# A nanobody against a Thermogutta DUF2019 protein

The starting design is a nanobody modelled against a largely helical site on a DUF2019 domain-containing protein from Thermogutta sp.

Target: MEINDLEKLVQDYRTAALQTGLWNDAENANQAHDRLHKLYKILRTTPEGQEAISRLMADSDPYVRLWAASHSLFWKPDDARKVLEQIAACGGLLGFDAEMVLKEFDAGRLTFDY

Starting nanobody: QVQLQESGGGLVQPGGSLRLSCAASGRTLSTDDMSWFRQAPGKEREFVAVADRRYGSTFYADSVQGRFTVSRDDAKNTVYLQMNSLKPEDTAVYYCAILKDLSVINIIDYWGQGTQVTVSA

Predicted starting complex, target first:
Amino acid sequence: MEINDLEKLVQDYRTAALQTGLWNDAENANQAHDRLHKLYKILRTTPEGQEAISRLMADSDPYVRLWAASHSLFWKPDDARKVLEQIAACGGLLGFDAEMVLKEFDAGRLTFDY
Amino acid sequence: QVQLQESGGGLVQPGGSLRLSCAASGRTLSTDDMSWFRQAPGKEREFVAVADRRYGSTFYADSVQGRFTVSRDDAKNTVYLQMNSLKPEDTAVYYCAILKDLSVINIIDYWGQGTQVTVSA
């Protein structure tokens, strides 16, 4: 994967993840989830793509952190768990999602292979 | 087309109770997570409660824990919010939402139109 292609895909991933949290426009959030999932499926296939997602666990946007940590559980579980635990402690729907992601991961049921 | 119709809002005294209903049409709720949100004047919309389909459990914002109960009746394609011990701080427009069931992480799929709840001394 060329460096320019990687950077574009990661930027698109970040934008899509952020847009899933824009509750005022449900159609836009659903379309953003579809784009995010496709981009995740591409990025997860290479070590540099995986690392690019994992760097987003430090992002300023809480939805970007949620998605990046949830995806990174499969290649950086210790780091991803810490981020998800921090999000869960903040409460709300975002915190509920983080808690459920961890529960499904610990039970061996978490998958993004859809 | 999917439509969500909230009802049961109104004016109530502090300490009172209300039961909100949200009936869905155009989509069977038995496969979806359902949630309640609220928006007070001048504030951001905030999470209230979720009835999670995948775990059969409920989850509440700290501010309503122990006072509000979310439930669902899949046969009637309806979700409910029982609100007890109401406080003036509960005054808001209450919205129900269908959550997308394609991942563990919840994405808002559809919003209802909202119903006003006013708790006035």
């Amino acid at each position: 994967m060329e460096i320019n292609d990687l950077e574009k895909l990661v930027q698109d991933y970040r934008t899509a993840a952020l847009q899933t949290g824009l509750w005022n426009d449900a159609e836009n959030a659903n379309q953003a989830h579809d784009r995010l999932h496709k981009l995740y499926k591409i990025l997860r296939t290479t070590p540099e793509g995986q690392e690019a997602i994992s760097r987003l666990m430090a992002d300023s946007d809480p939805y970007v952190r949620l998605w990046a940590a949830s995806h990174s559980l499969f290649w950086k579980p210790d780091d991803a768990r810490k981020v998800l635990e921090q999000i869960a402690a903040c409460g709300g729907l975002l915190g509920f999602d983080a808690e459920m992601v961890l529960k499904e991961f610990d039970a061996g049921r978490l998958t993004f292979d859809y | 087309q999917v439509q969500l119709q909230e009802s049961g809002g109104g004016l109530v005294q502090p300490g009172g109770s209300l039961r909100l209903s949200c009936a869905a049409s155009g989509r069977t709720l038995s496969t979806d997570d359902m949630s309640w949100f609220r928006q007070a004047p001048g504030k951001e919309r905030e999470f209230v409660a979720v009835a999670d389909r995948r775990y059969g459990s409920t989850f509440y914002a700290d501010s309503v824990q122990g006072r509000f109960t979310v439930s669902r009746d899949d046969a009637k394609n309806t979700v409910y919010l029982q609100m007890n011990s109401l406080k003036p701080e509960d005054t808001a427009v209450y919205y129900c939402a269908i959550l997308k069931d394609l991942s563990v992480i919840n994405i808002i799929d559809y919003w209802g139109q909202g119903t006003q709840v006013t708790v006035s001394a």

CDR3 spans the site, with Ile105 against the target's Leu66 and Trp67. CDR2 covers target Phe96, while framework Phe37 and Trp111 meet target Trp23. Numbering is sequential along each chain.

All structures and binding effects here are computed estimates, untested by experiment. Each step mutates the baseline, the best nanobody so far, and mutations carry forward only where stated.

## CDR3 and the neighbouring CDR2

Step 1. CDR3's Asp101 has no steady contact, Leu102 meets target His33, and Ser103 meets target Tyr114. How do p.Asp101Pro, p.Leu102Tyr and p.Ser103Gly alter recognition?

Prediction: Recognition improves greatly, and all three carry forward. Tyr102 spans target His33 and Tyr114 and hydrogen-bonds to Asn30, which loses its bond to binder Lys100. The larger ring may help, as may proline stiffening the loop.

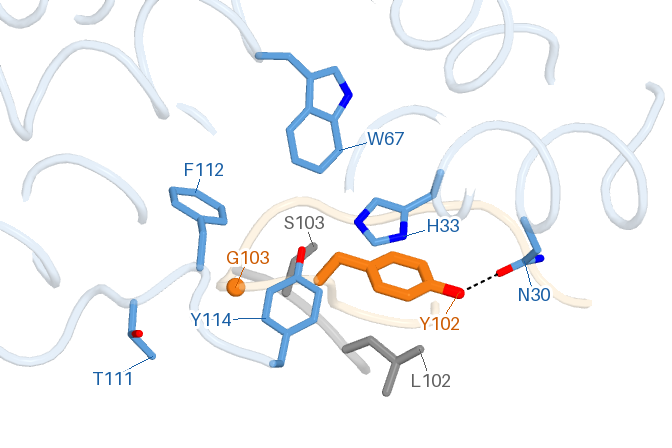
p.Leu102Tyr and p.Ser103Gly near Asn30, His33 and Tyr114, with old side chains gray, new ones orange and target residues blue. Throughout, dashed lines are the polar contacts of just the one model drawn; the text counts only contacts that most of the models share.

Step 2. CDR2's Arg53 and Ser57 lack steady contacts, and Gly103 grazes target Thr111, Phe112 and Tyr114. Are p.Arg53Gly, p.Ser57Thr and p.Gly103Asp likely to harm binding?

Prediction: No, they are likely beneficial, and carry forward. Thr57 reaches target Phe96, Asp103 bonds to the target's Thr111 backbone, and Arg54 forms a salt bridge with target Glu104. These gains may outweigh repulsion between Asp103 and that glutamate.

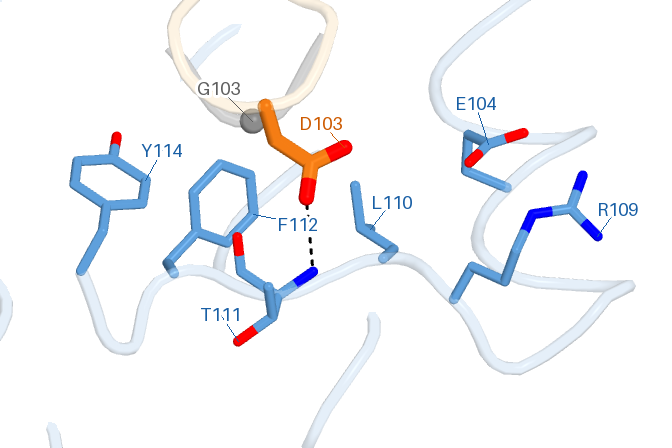
p.Gly103Asp near target Glu104, Leu110 and Thr111.

Step 3. Tyr102 contacts target Asn30, His33 and Tyr114; Ile105 meets target Leu66, Trp67, Val101 and Phe112; Asp109 skims target Ala26 and Asn30. Should p.Tyr102Pro, p.Ile105Val and p.Asp109Ala enter affinity maturation?

Prediction: No; they seem to undermine binding severely. No reliable pose emerges, so blaming the smaller side chains is conjecture.

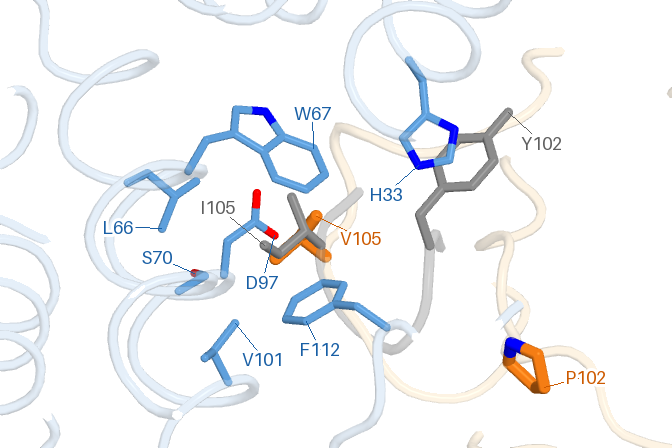
p.Ile105Val and p.Tyr102Pro near target His33, Leu66 and Trp67.

Step 4. Beside Tyr102, Ile107 rests on target Thr20, Ala29, Asn30 and His33, and Ile108 on target Trp23. How do p.Tyr102His, p.Ile107Tyr and p.Ile108Tyr affect recognition?

Prediction: It worsens sharply, and the nanobody shifts. Tyr107 bonds to target Asp34 but leaves Thr20 and Ala29, Tyr108 leaves target Trp23, and His102 keeps only target Tyr114. The tyrosines may fit these isoleucine sites poorly.

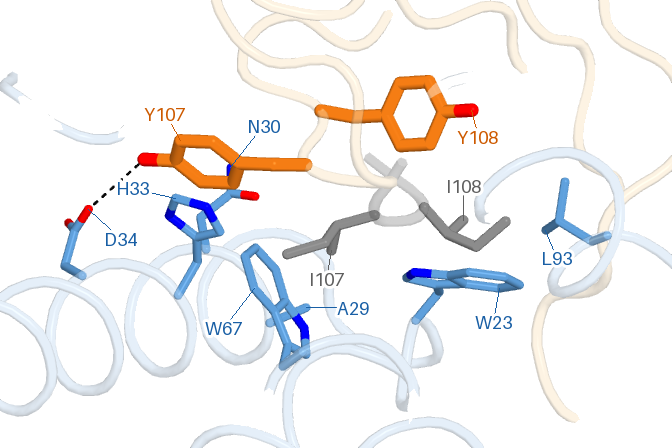
p.Ile107Tyr and p.Ile108Tyr near target Trp23, Asn30 and Asp34.

Step 5. Phe59 in CDR2 lies on target Phe96, while Ile107 and Ile108 cover the target's Ala29 and Trp23. Would p.Phe59Tyr, p.Ile107Tyr and p.Ile108Met harm binding?

Prediction: Yes, probably severely. With no trustworthy pose, contacts cannot explain it, though both isoleucines are again replaced.

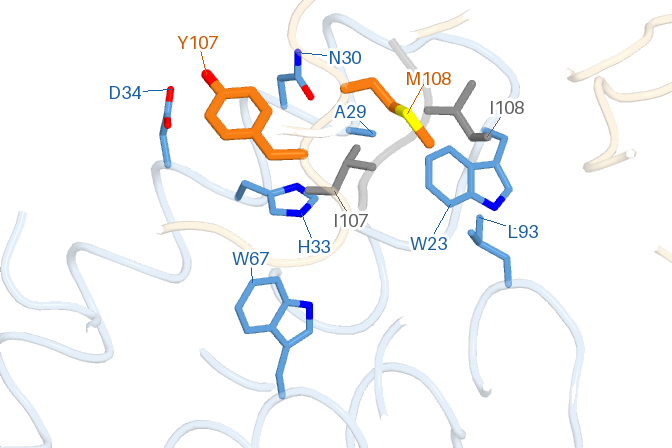
p.Ile107Tyr and p.Ile108Met near target Trp23, Ala29 and His33.

## The Phe96 patch and CDR3's contacts

Step 6. Asp52 and Phe59 touch target Phe96; Asp103 bonds to target Thr111, close to Glu104. Do p.Asp52Ser, p.Phe59Tyr and p.Asp103Gly belong in affinity maturation?

Prediction: Yes; they seem to boost binding, and become the baseline. Ser52 only brushes target Phe96, but Tyr59 keeps that contact and Tyr55 joins it. Relieved repulsion and added packing may outweigh the lost bonds from Arg54 and Tyr55 to target Glu104.

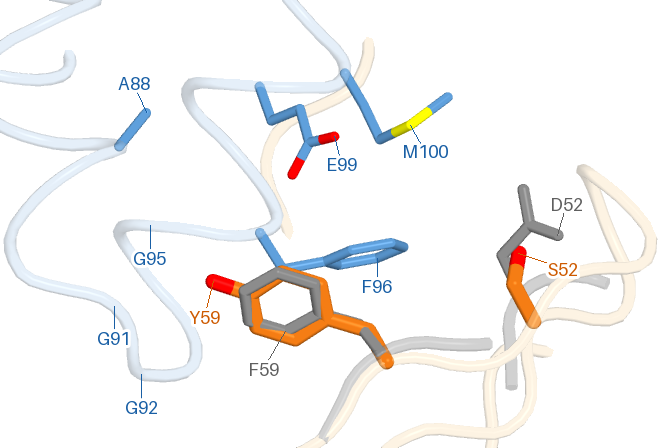
p.Phe59Tyr and p.Asp52Ser around target Phe96.

Step 7. Tyr59 covers target Phe96, Gly103 grazes target Thr111, and Asp109 skims target Asn30. What do p.Tyr59Phe, p.Gly103Asn and p.Asp109Tyr do to recognition?

Prediction: Recognition worsens. Phe59 and Tyr109 behave much like their predecessors. Asn103 bonds to the target's Thr111 backbone and touches Tyr114, which binder Tyr102 loses, possibly a poor trade.

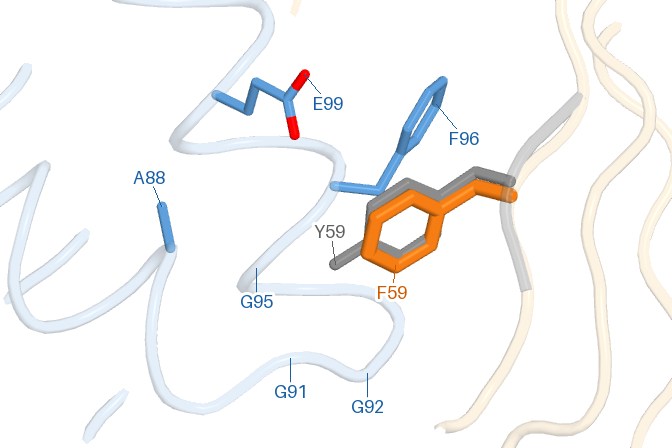
p.Tyr59Phe beside target Gly92 and Phe96.

Step 8. Leu99 brushes target Leu93; Val104 nestles among target Met100, Val101, Glu104 and Leu110; Ile108 meets target Trp23. Are p.Leu99Trp, p.Val104Leu and p.Ile108Val likely to be harmful?

Prediction: Yes, very. No dependable pose results, so crowding by the larger residues is only a guess.

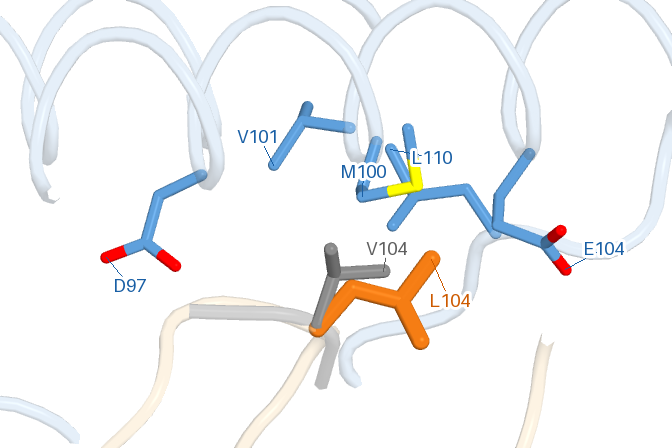
p.Val104Leu among target Met100, Val101 and Leu110.

Step 9. Tyr59 meets target Phe96, Ile107 spans target Thr20 and His33, and Asp109 is peripheral. Should p.Tyr59Lys, p.Ile107Val and p.Asp109Ser go into maturation?

Prediction: No; binding seems weaker. Val107 keeps only target Ala29 and Asn30, suggesting it is too short. Lys59 still touches target Phe96, but Tyr55 no longer does.

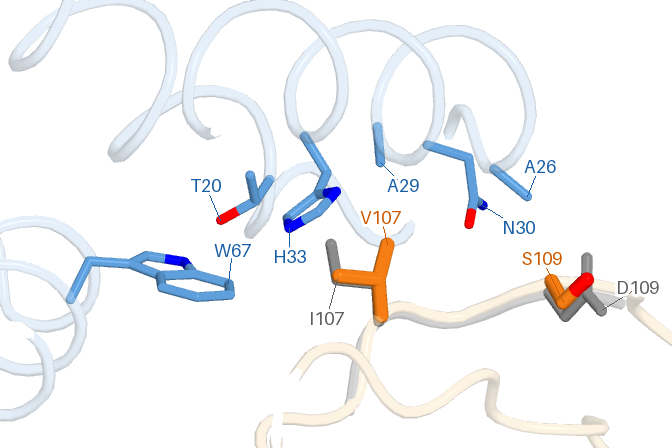
p.Ile107Val and p.Asp109Ser near target Thr20, Asn30 and His33.

Step 10. Tyr59 touches target Phe96, Tyr102 bonds to target Asn30, and Ile105 sits against target Leu66 and Trp67. How does recognition respond to p.Tyr59Phe, p.Tyr102Phe and p.Ile105Tyr?

Prediction: It deteriorates greatly, leaving no credible pose to interpret. Phenylalanine lacks a hydrogen-bonding hydroxyl, and tyrosine may overfill Ile105's place.

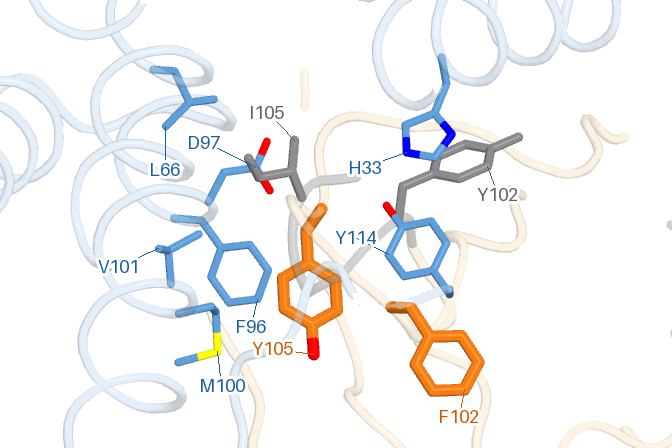
p.Ile105Tyr and p.Tyr102Phe near target His33, Leu66 and Val101.

Step 11. Tyr102 bridges target Asn30, His33 and Tyr114, Tyr59 meets target Phe96, and Asp109 hardly engages. Could p.Tyr59Phe, p.Tyr102Lys and p.Asp109Tyr hurt binding?

Prediction: Yes, they are likely harmful. Phe59 adds target Gly91 and Gly92, but Lys102 retains only target His33. A flexible chain probably replaces the ring poorly.

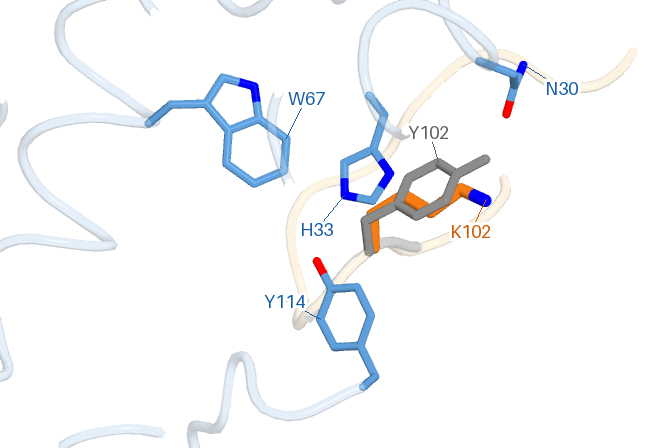
p.Tyr102Lys near target Asn30, His33 and Tyr114.

## Around Asp97 and Val101

Step 12. Leu99 grazes target Leu93, Asn106 bonds to target Asp97 through side chain and backbone, and Ile107 covers target Thr20 and Ala29. Do p.Leu99Ile, p.Asn106Tyr and p.Ile107Ser merit maturation?

Prediction: No; binding seems far weaker. Tyr106 lies against target Leu93, Phe96 and Asp97 without either bond, while Ser107 offers only a bond to target Asn30. Both exchanges plausibly contribute.

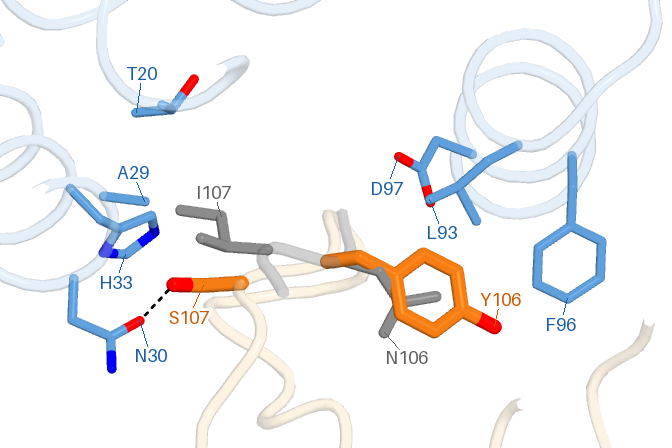
p.Ile107Ser and p.Asn106Tyr near target Asn30, Phe96 and Asp97.

Step 13. Val104 touches target Met100 and Val101, Asn106 pairs with target Asp97, and Ile108 meets target Trp23. How do p.Val104Ile, p.Asn106Asp and p.Ile108Val change recognition?

Prediction: It worsens markedly. Ile104 keeps valine's partners, but Val108 loses target Trp23. Asp106 gives up the side-chain bond and puts negative charge beside target Asp97, a likely penalty.

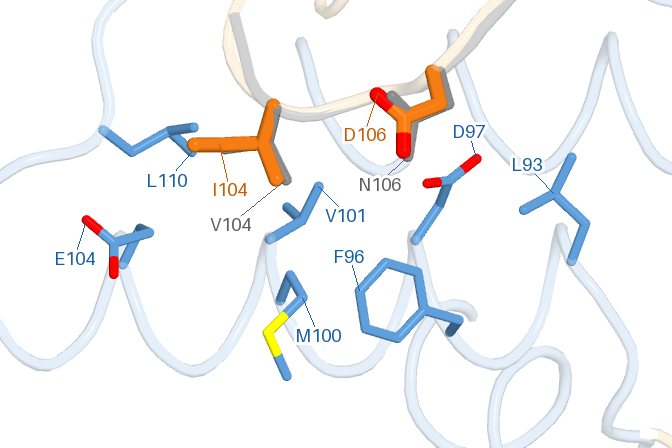
p.Val104Ile and p.Asn106Asp near target Asp97, Met100 and Val101.

Step 14. Tyr59 meets target Phe96, while Val104 and Ile105 flank target Val101. Are p.Tyr59Arg, p.Val104Tyr and p.Ile105Leu likely to damage binding?

Prediction: Yes, badly, although Arg59 forms a salt bridge with target Glu99 and Leu105 keeps isoleucine's partners. Tyr104 leaves target Met100 and Val101 and bonds to the Arg109 backbone, suggesting a ring does not fit valine's site.

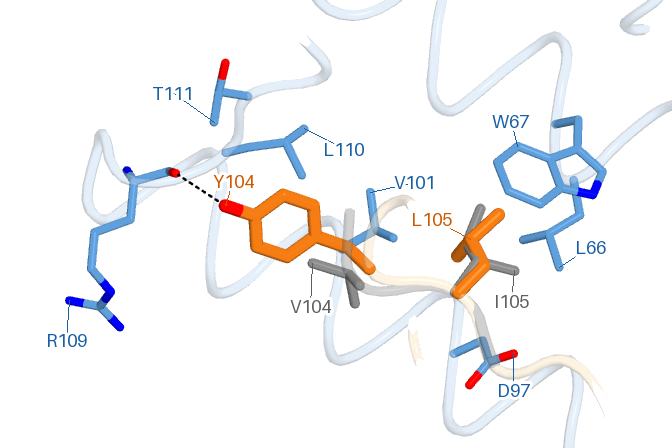
p.Val104Tyr and p.Ile105Leu near target Trp67, Val101 and Arg109.

## From Trp23 and His33 across the site

Step 15. Ile108 rests on target Trp23, Asp109 skims target Asn30, and Tyr59 covers target Phe96. Should maturation include p.Tyr59Phe, p.Ile108Arg and p.Asp109Glu?

Prediction: No; they seem to weaken binding greatly. Arg108 keeps target Trp23 and bonds to the Leu22 backbone, but the nanobody moves. Tyr102 and Ile107 lose packing against target Asn30, perhaps to accommodate arginine.

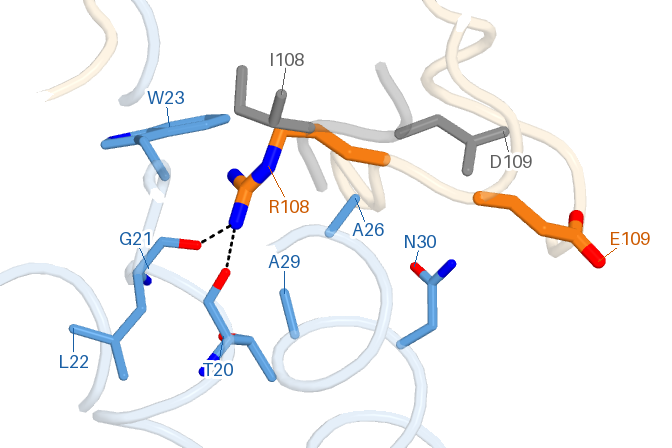
p.Ile108Arg and p.Asp109Glu near target Leu22, Trp23 and Asn30.

Step 16. Tyr59, Ile107 and Ile108 lie on target Phe96, Ala29 and Trp23, respectively. How do p.Tyr59Leu, p.Ile107His and p.Ile108Met influence recognition?

Prediction: It suffers heavily, and the pose changes. Leu59 keeps target Phe96, but His107 moves toward target Tyr114 and Met108 leaves target Trp23. The isoleucines may help position the loop.

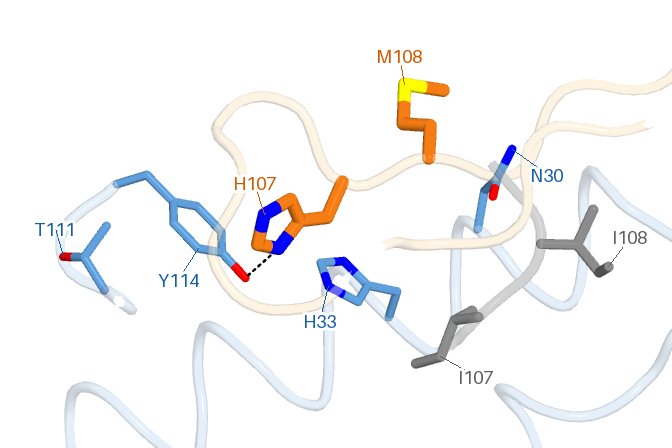
p.Ile107His and p.Ile108Met near target Asn30, His33 and Tyr114, with the old binder overlaid on the new pose.

Step 17. Tyr102 and Ile107 share target Asn30 and His33, and Ile108 touches target Trp23. Would p.Tyr102Pro, p.Ile107Val and p.Ile108Val impair binding?

Prediction: Yes, probably greatly. Val108 retains target Trp23, but Pro102 makes no steady contact and Val107 loses target Thr20 and His33. The smaller residues likely cover too little surface.

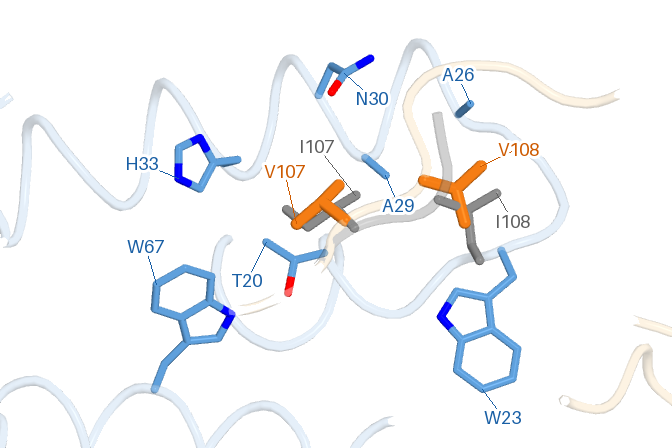
p.Ile107Val and p.Ile108Val near target Thr20, Trp23 and His33.

Step 18. CDR2's Tyr55 touches target Phe96, Met100 and Glu104; Tyr102 spans target Asn30 and Tyr114; Ile105 reaches from target Leu66 to Val101. Should p.Tyr55Gln, p.Tyr102His and p.Ile105Val enter maturation?

Prediction: No; binding seems much weaker. Gln55 keeps only target Met100, and Val105 only target Leu66 and Trp67. His102 bonds to target Asn30 and His33 but loses Tyr114. Reduced packing is the likely cost.

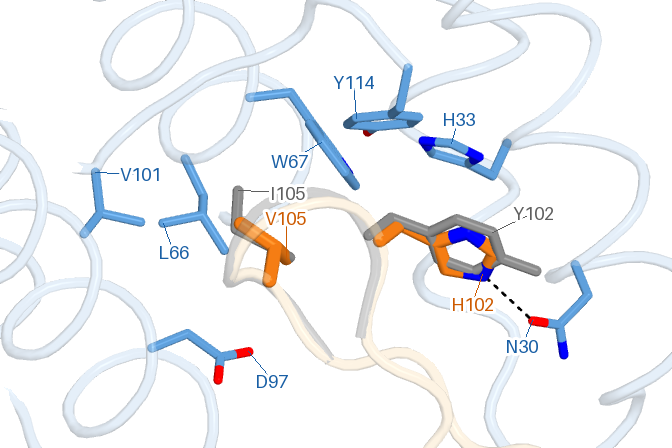
p.Ile105Val and p.Tyr102His near target Asn30, His33, Leu66 and Trp67.

## What the target asks of a binder

The best design comes from step 6 and is predicted to bind far better than the start, with a confidently modelled interface. It carries p.Asp52Ser, p.Arg53Gly, p.Ser57Thr, p.Phe59Tyr, p.Asp101Pro, p.Leu102Tyr and p.Ser103Gly.

Final nanobody: QVQLQESGGGLVQPGGSLRLSCAASGRTLSTDDMSWFRQAPGKEREFVAVASGRYGTTYYADSVQGRFTVSRDDAKNTVYLQMNSLKPEDTAVYYCAILKPYGVINIIDYWGQGTQVTVSA

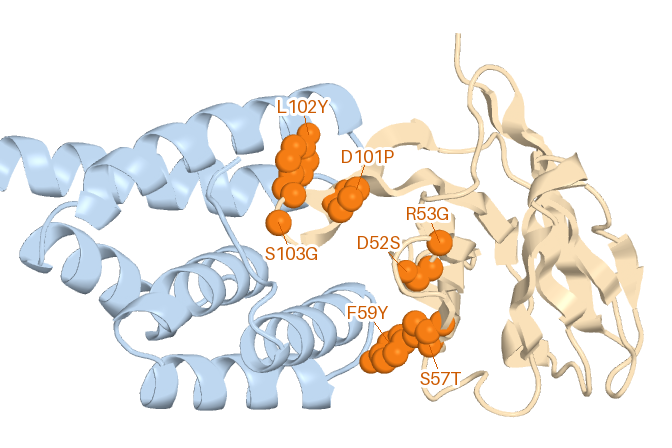
The final complex, with the target pale blue, the binder pale orange and changed side chains as orange spheres.

Because mutations came in groups, individual preferences are inferences. The predictions favor Tyr102 bridging target Asn30, His33 and Tyr114, and Asn106 hydrogen-bonding to target Asp97. They favor closely fitting branched side chains around these: Val104 at target Met100 and Val101, Ile105 at Leu66 and Trp67, Ile107 at Thr20 and Ala29, and Ile108 at Trp23. Tyr55 and Tyr59 supply rings for target Phe96, while framework Phe37, Phe47 and Trp111 cover target Trp23 and Leu93.

The predictions disfavor negative charge beside target Asp97, aromatic replacements across binder positions 104 to 108, shortened isoleucines, and giving up nonpolar packing for an extra polar bond.